# Varying a nanobody against a CBS domain protein

The target is a CBS domain-containing protein from Actinomycetota, and the sequence shown may be just one domain of it. The site comprises a helix carrying Ile74, Asp75 and Met82, the loop before it, nearby strands, and a helical stretch around Tyr110.

Target sequence: MARVVADATVADAASAMTAIDVGAVVVGDDERPAALISERDVVRVVASGKDPATVWATDVASTKLVWCDAEATIDQVAARMMDRYVRHILVERDGALVGIVSARDLLGVYSAYGADPETDSA

Starting nanobody: EVQLVESGGGLVQAGGSLRLSCAASGSSVEGSLAGWYRQAPGKQRVVVASIISALGTYYSNSVKGRFTISRDNAKNTVYLQMNSLKPEDTAVYYCWLLLTVFSSYWGQGTQVTVSS

This is the structural model for those sequences.
């Protein structure tokens, strides 16, 4: 699962993102996390002139999270991304996080399903 | 049980057209991400086109302007209209559906052969 500990720095979050090859991670170990930090958040920290190793992930992570049920249709997930202006949706089952879906996943065809155009297309 | 059955493949002269169909049973194509992939001999399977209502359509650069993906929710069928076909379009074409984040299905594939 793409997450960092509650007291992680922005640098720790960036390292986790690159290690797992994802654009966002949740902060903390709760079954229903309350914060998500993204590559865009990391970029904002760097652009502000701050050292990511000295900034807590919780201080910059988004707390206005958008969720969908694991049984939601893909059209419902995509529509919610569009309506809420988000690039990531947290997927829940019984109130617990079971996955994160990105707009890139939907546009580039979800690689978990047998094709891997992202590996070929660079 | 979800099943996808492709049809409409065959042999066609360069410059010709074909229309592929993917009839779904056991689930609805409405609300899904539907796609067509192809696998040429000795190559990896790659996306050709996809459709999702909220995001629209996607086409690979090699087929953009020549191919059109569509779906008919009443017939529970996804289509790929292939115009101006070229020998490099020769491949096995696969229908694919993603119904939810965790559930997807492939068809068996249909052969398209474009002769010069």

Numbering runs sequentially along each chain, without an antibody scheme. All structures and outcomes here are computed, and none is measured. Each trial is built on and compared with the reference, the best design so far. Replacements are always in the binder.

## Trial 1: Leu98→Glu and Leu99→Asp

In CDR3, Leu98 rests against target Ile74 and Tyr113, while Leu99 hydrogen-bonds to Ile74, backbone to backbone. Predicted affinity decreases. No reliable pose emerges, but carboxylates beside nonpolar Ile74 would probably be costly to strip of water.

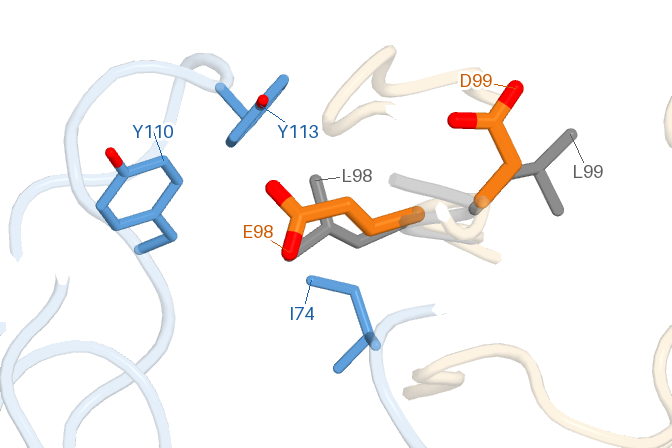
Leu98→Glu and Leu99→Asp overlaid on the reference pose, with old side chains gray, new ones orange, and target Ile74, Tyr110 and Tyr113 blue. In every panel, a dashed line is a polar contact in that particular model; the description keeps to bonds found in a majority of the models.

## Trial 2: Val101→Glu and Phe102→Gln

Binder Val101 meets the target's own Val101, and Phe102 lies against target Ala70 and Val98. The pair gives a predicted loss. The binding geometry is uncertain, though polar side chains plausibly suit this greasy patch poorly.

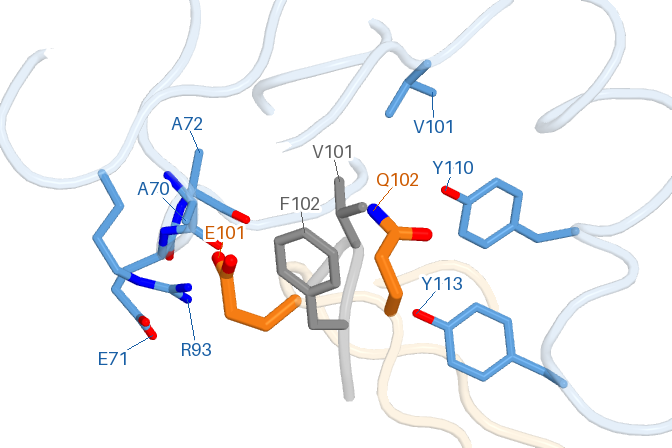
Val101→Glu and Phe102→Gln overlaid on the reference pose near target Ala70, Arg93 and Val101.

## Trial 3: Phe102→Ile and Ser104→Phe

Phe102 covers target Ala70 and Val98, whereas Ser104, also in CDR3, has no lasting contact. The predicted effect is negative. With no dependable model of the complex, either removing one ring or adding the other could be responsible.

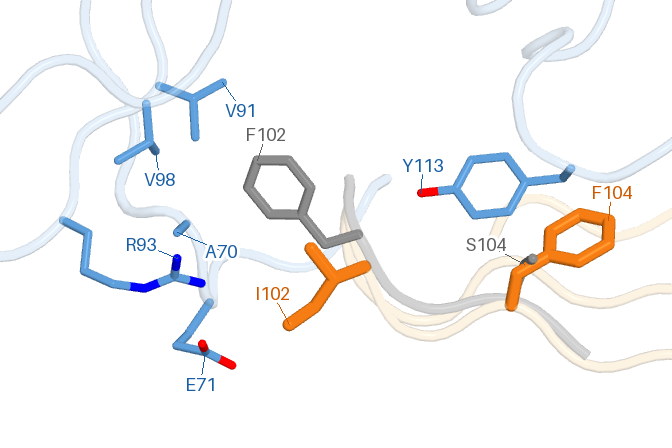
Phe102→Ile and Ser104→Phe overlaid on the reference pose near target Ala70, Val91 and Val98.

## Trial 4: Leu99→Glu and Phe102→Trp

These replacements affect the residue whose backbone bonds to target Ile74 and the ring beside target Ala70 and Val98. Predicted affinity falls, and the binder cannot be placed with confidence. The added charge or the bulkier ring might be at fault.

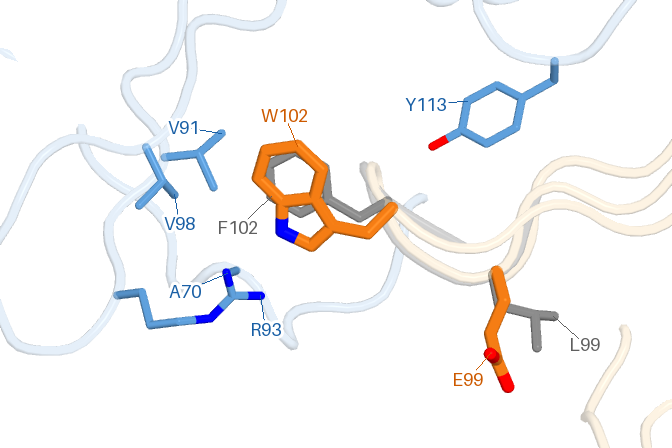
Leu99→Glu and Phe102→Trp overlaid on the reference pose near target Ala70, Val98 and Tyr113.

## Trial 5: Ser53→Glu

Ser53, in CDR2, hydrogen-bonds through its backbone to target Asp75. The result is a predicted gain, and this variant becomes the reference.

Glu53 keeps that bond. Elsewhere, binder Gly31 adds a backbone hydrogen bond to target Thr73, and binder Tyr58 meets target Gly108. The local contacts do not explain the gain, since glutamate brings a like charge toward Asp75. The benefit may be indirect.

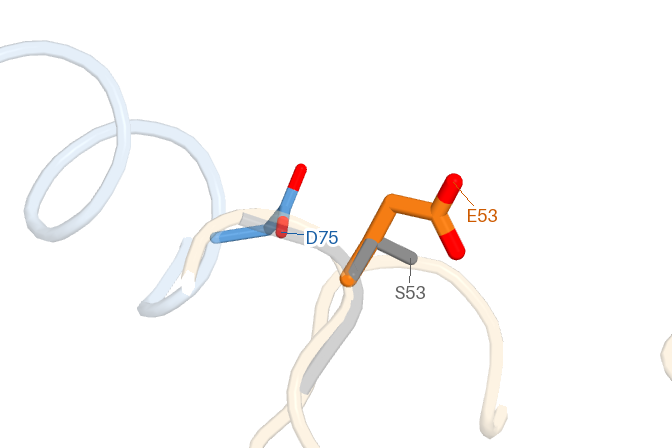
Ser53→Glu beside target Asp75.

## Trial 6: Thr100→Arg

Thr100, in CDR3, sits against target Glu71. Predicted affinity decreases sharply. Arginine could in principle pair with that glutamate, but no trustworthy pose supports this. Compact, branched threonine may fit the space or shape the loop better.

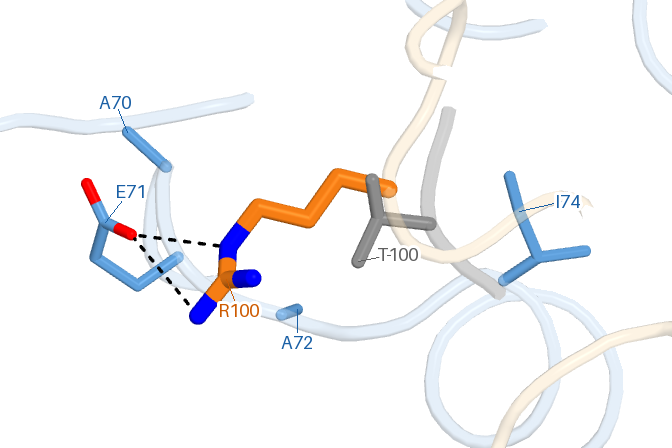
Thr100→Arg among target Ala70, Glu71, Ala72 and Ile74.

## Trial 7: Ser50→Arg and Ser104→Pro

Ser50, in CDR2, only grazes target Leu106, Leu107 and Gly108, and Ser104 has no consistent partner. A large predicted loss follows, with the pose unresolved. Arginine may crowd the interface, or proline may distort CDR3.

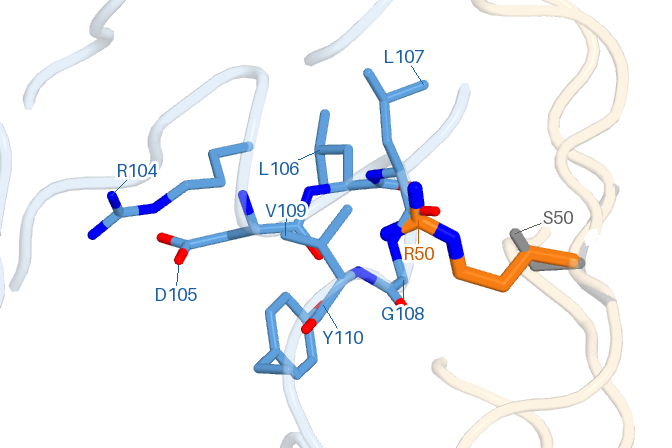
Ser50→Arg overlaid on the reference pose beside target Leu106, Leu107 and Gly108.

## Trial 8: Phe102→Ile

Here the ring against target Ala70 and Val98 is replaced alone. The predicted effect is negative. No reliable structure shows why, but isoleucine is also nonpolar, so phenylalanine's size and flat shape probably matter.

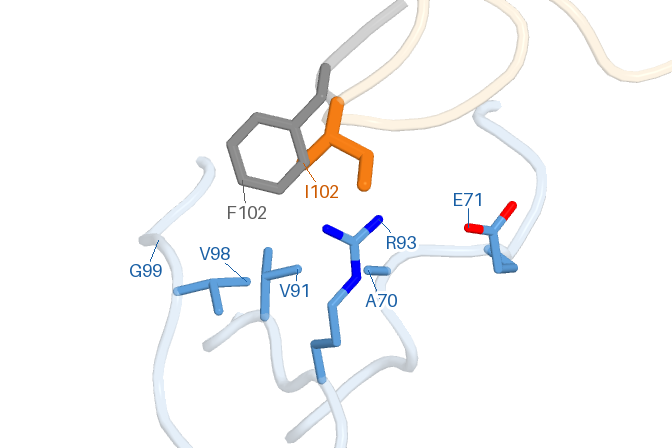
Phe102→Ile near target Ala70, Val91 and Val98.

## Trial 9: Ala54→Ser and Phe102→Val

Ala54, in CDR2, touches target Ala78 and Ala79 and bonds through its backbone to Asp75. Phe102 still lies on target Ala70 and Val98. Predicted affinity drops, and the placement is uncertain. Losing the ring could suffice, as trial 8 suggests, so serine's role is unknown.

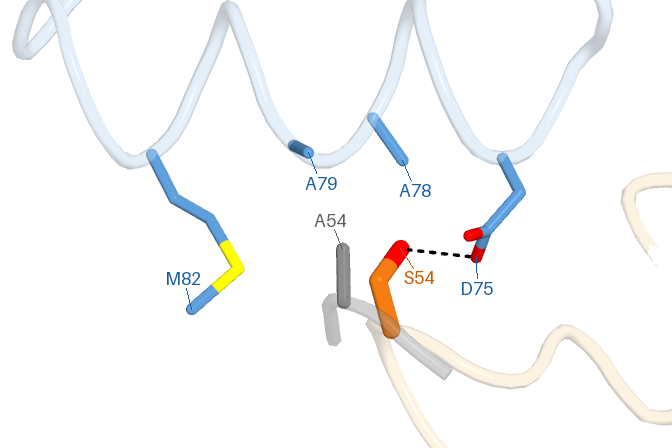
Ala54→Ser near target Asp75, Ala78, Ala79 and Met82.

## Trial 10: Glu53→Gly and Ala54→Gly

The backbone at each position bonds to target Asp75, and Ala54 also contacts Ala78 and Ala79. This is a predicted loss.

The pose moves and the glycines merely brush the helix. Their hydrogen bonds disappear, as does binder Ile52's packing on target Asp75 and Ala78. Added flexibility probably loosens a loop that must hold its backbone in place.

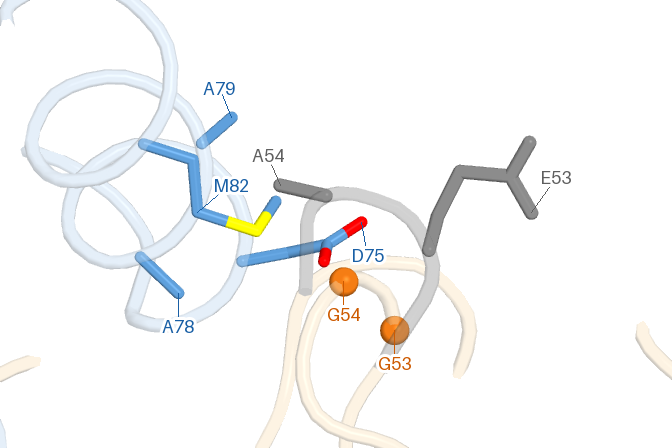
Glu53→Gly and Ala54→Gly facing target Asp75, Ala78, Ala79 and Met82.

## Trial 11: Trp96→Phe

In the current reference, Trp96 of CDR3 leans on target Tyr110 and Tyr113. Predicted affinity increases, and Phe96 is carried forward.

The new ring makes only glancing contact with Tyr110, so direct packing does not account for the gain. A smaller ring may leave that tyrosine more room.

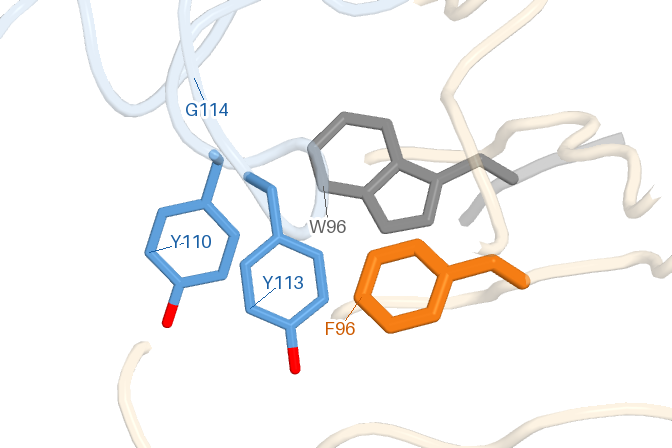
Trp96→Phe near target Tyr110, Tyr113 and Gly114.

## Trial 12: Leu98→Met and Leu99→His

Leu98 now contacts target Ile74 and Tyr110, and Leu99 retains its backbone bond to Ile74. The predicted effect is positive, so both replacements enter the reference.

Met98 stays on Ile74, while His99 keeps the bond and adds packing against target Thr73. The pose shifts, bringing binder Val101 and Phe102 onto target Val91. Binder Val46 leaves target Glu118, and binder Tyr58 leaves target Leu107 and Gly108. Better seating of CDR3 may outweigh those losses, though neither replacement can be credited alone.

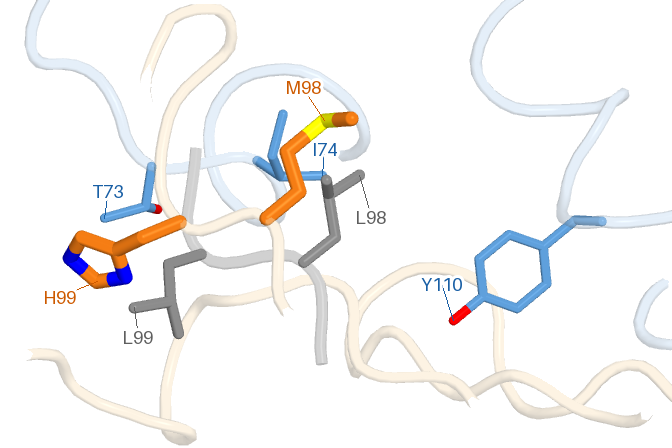
Leu98→Met and Leu99→His beside target Thr73, Ile74 and Tyr110.

## Trial 13: Leu33→Phe and Ser50→Val

Leu33, in CDR1, lies against target Ile74 and Tyr110, and Ser50 just reaches Tyr110. Predicted affinity declines.

Phe33 adds contact with target Val109 and Val50 presses on Tyr110, but binder Ile52 loses touch with target Asp75. The combined bulk may nudge CDR2 out of position.

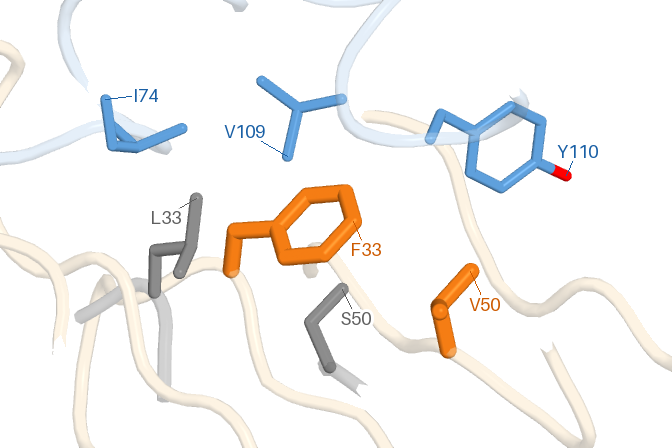
Leu33→Phe and Ser50→Val against target Ile74, Val109 and Tyr110.

## Trial 14: Ile52→Leu and Ala54→Ile

Ile52, in CDR2, contacts target Ile74, Asp75 and Tyr110. Ala54 bonds to Asp75 and rests on target Ala78 and Ala79. Together the replacements bring a predicted gain, and the reference is updated.

Leu52 keeps the same partners. Ile54 preserves the backbone bond and lies against Asp75, Ala79 and Met82. Binder Leu55 leaves target Ala78 and Met82, and its backbone bonds to Tyr110. Binder Ser50 bonds to Tyr110's backbone, and binder Val47 meets target Ala112. Isoleucine may take over the nonpolar helix face, freeing Leu55, although the two replacements are not tested separately.

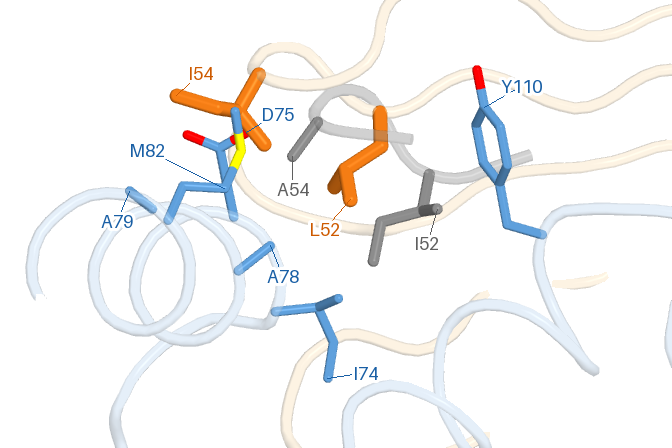
Ile52→Leu and Ala54→Ile among target Ile74, Asp75, Ala79, Met82 and Tyr110.

## Trial 15: Tyr58→Met

Tyr58, in CDR2, lies against target Tyr110 and Ser111. Predicted affinity is essentially unchanged, and the reference keeps tyrosine. Met58 reaches the same residues, suggesting that this contact needs neither ring nor hydroxyl.

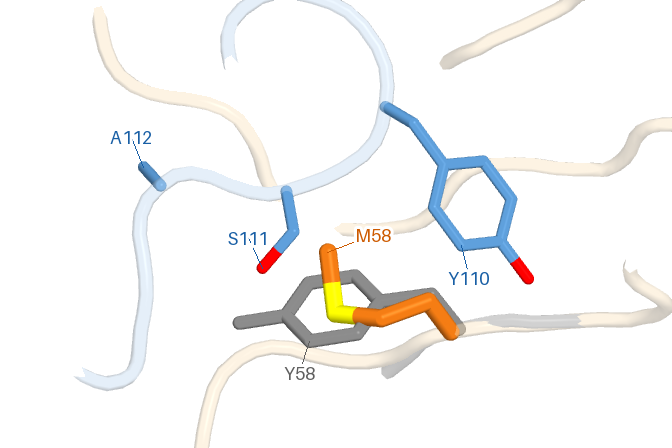
Tyr58→Met beside target Tyr110, Ser111 and Ala112.

## Trial 16: Gly31→Tyr

Gly31, in CDR1, hydrogen-bonds to the backbone of target Ile74 and Asp75. The predicted effect is strongly negative.

Tyr31 lies against target Thr73 and Asp75 and keeps the Asp75 bond, but loses the one to Ile74. Binder Leu33 also leaves Ile74, while binder Ser50 and Leu52 lose their bond and packing, respectively, with target Tyr110. Binder Met98 and Thr100 pick up target Val109 and Ala72, respectively. Glycine probably permits a close backbone approach that the ring obstructs.

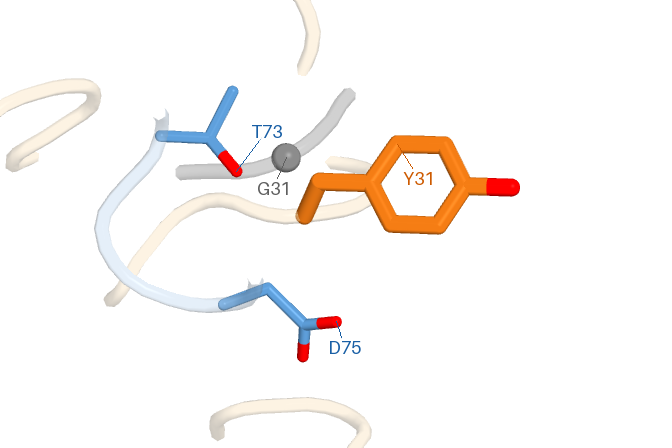
Gly31→Tyr beside target Thr73 and Asp75.

## The resulting design

The best design is that of trial 14, carrying Ile52→Leu, Ser53→Glu, Ala54→Ile, Trp96→Phe, Leu98→Met and Leu99→His. It shows a large predicted gain over the start, with moderate confidence in the modelled interface.

Final nanobody: EVQLVESGGGLVQAGGSLRLSCAASGSSVEGSLAGWYRQAPGKQRVVVASILEILGTYYSNSVKGRFTISRDNAKNTVYLQMNSLKPEDTAVYYCFLMHTVFSSYWGQGTQVTVSS

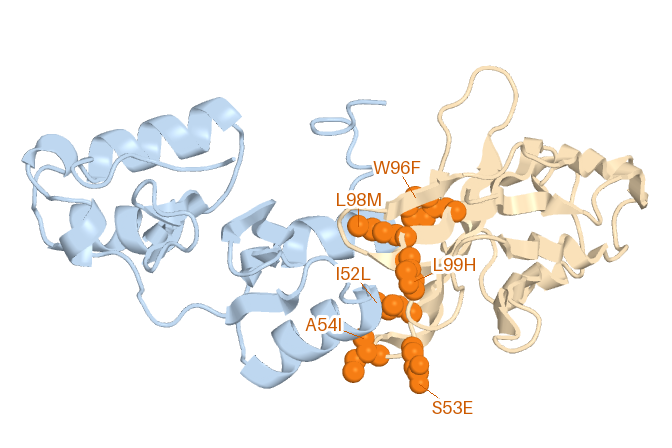
The final complex, with the target pale blue, the binder pale orange, and side chains that differ from the start as orange spheres.

## What this target wants

The predictions favor a binder that grips target Ile74 and Asp75 with backbone hydrogen bonds, here from Gly31, Glu53, Ile54 and His99. Glycine suits binder position 31, and glutamate is preferred to serine at 53 despite the neighboring charge. Binder Leu33, Leu52 and Met98 surround target Ile74 with nonpolar side chains, and Ile54 covers target Ala79 and Met82. The evidence for Leu52, Ile54, Met98 and His99 comes from paired replacements.

Target Tyr110 is a second anchor, hydrogen-bonded by binder Ser50 and the backbone of binder residues 55 to 57. Nearby, phenylalanine is favored over tryptophan at binder position 96, while 58 accepts tyrosine or methionine. In CDR3, the models favor compact Thr100 beside target Glu71, and nonpolar Val101 and aromatic Phe102 on the target's valine-rich strands.

The predictions argue most clearly against tyrosine at binder position 31, arginine at 100 and isoleucine at 102. Less certainly, because they appear only in combinations, they disfavor acidic residues at 98, 99 and 101, paired glycines at 53 and 54, and extra bulk at 33 and 50.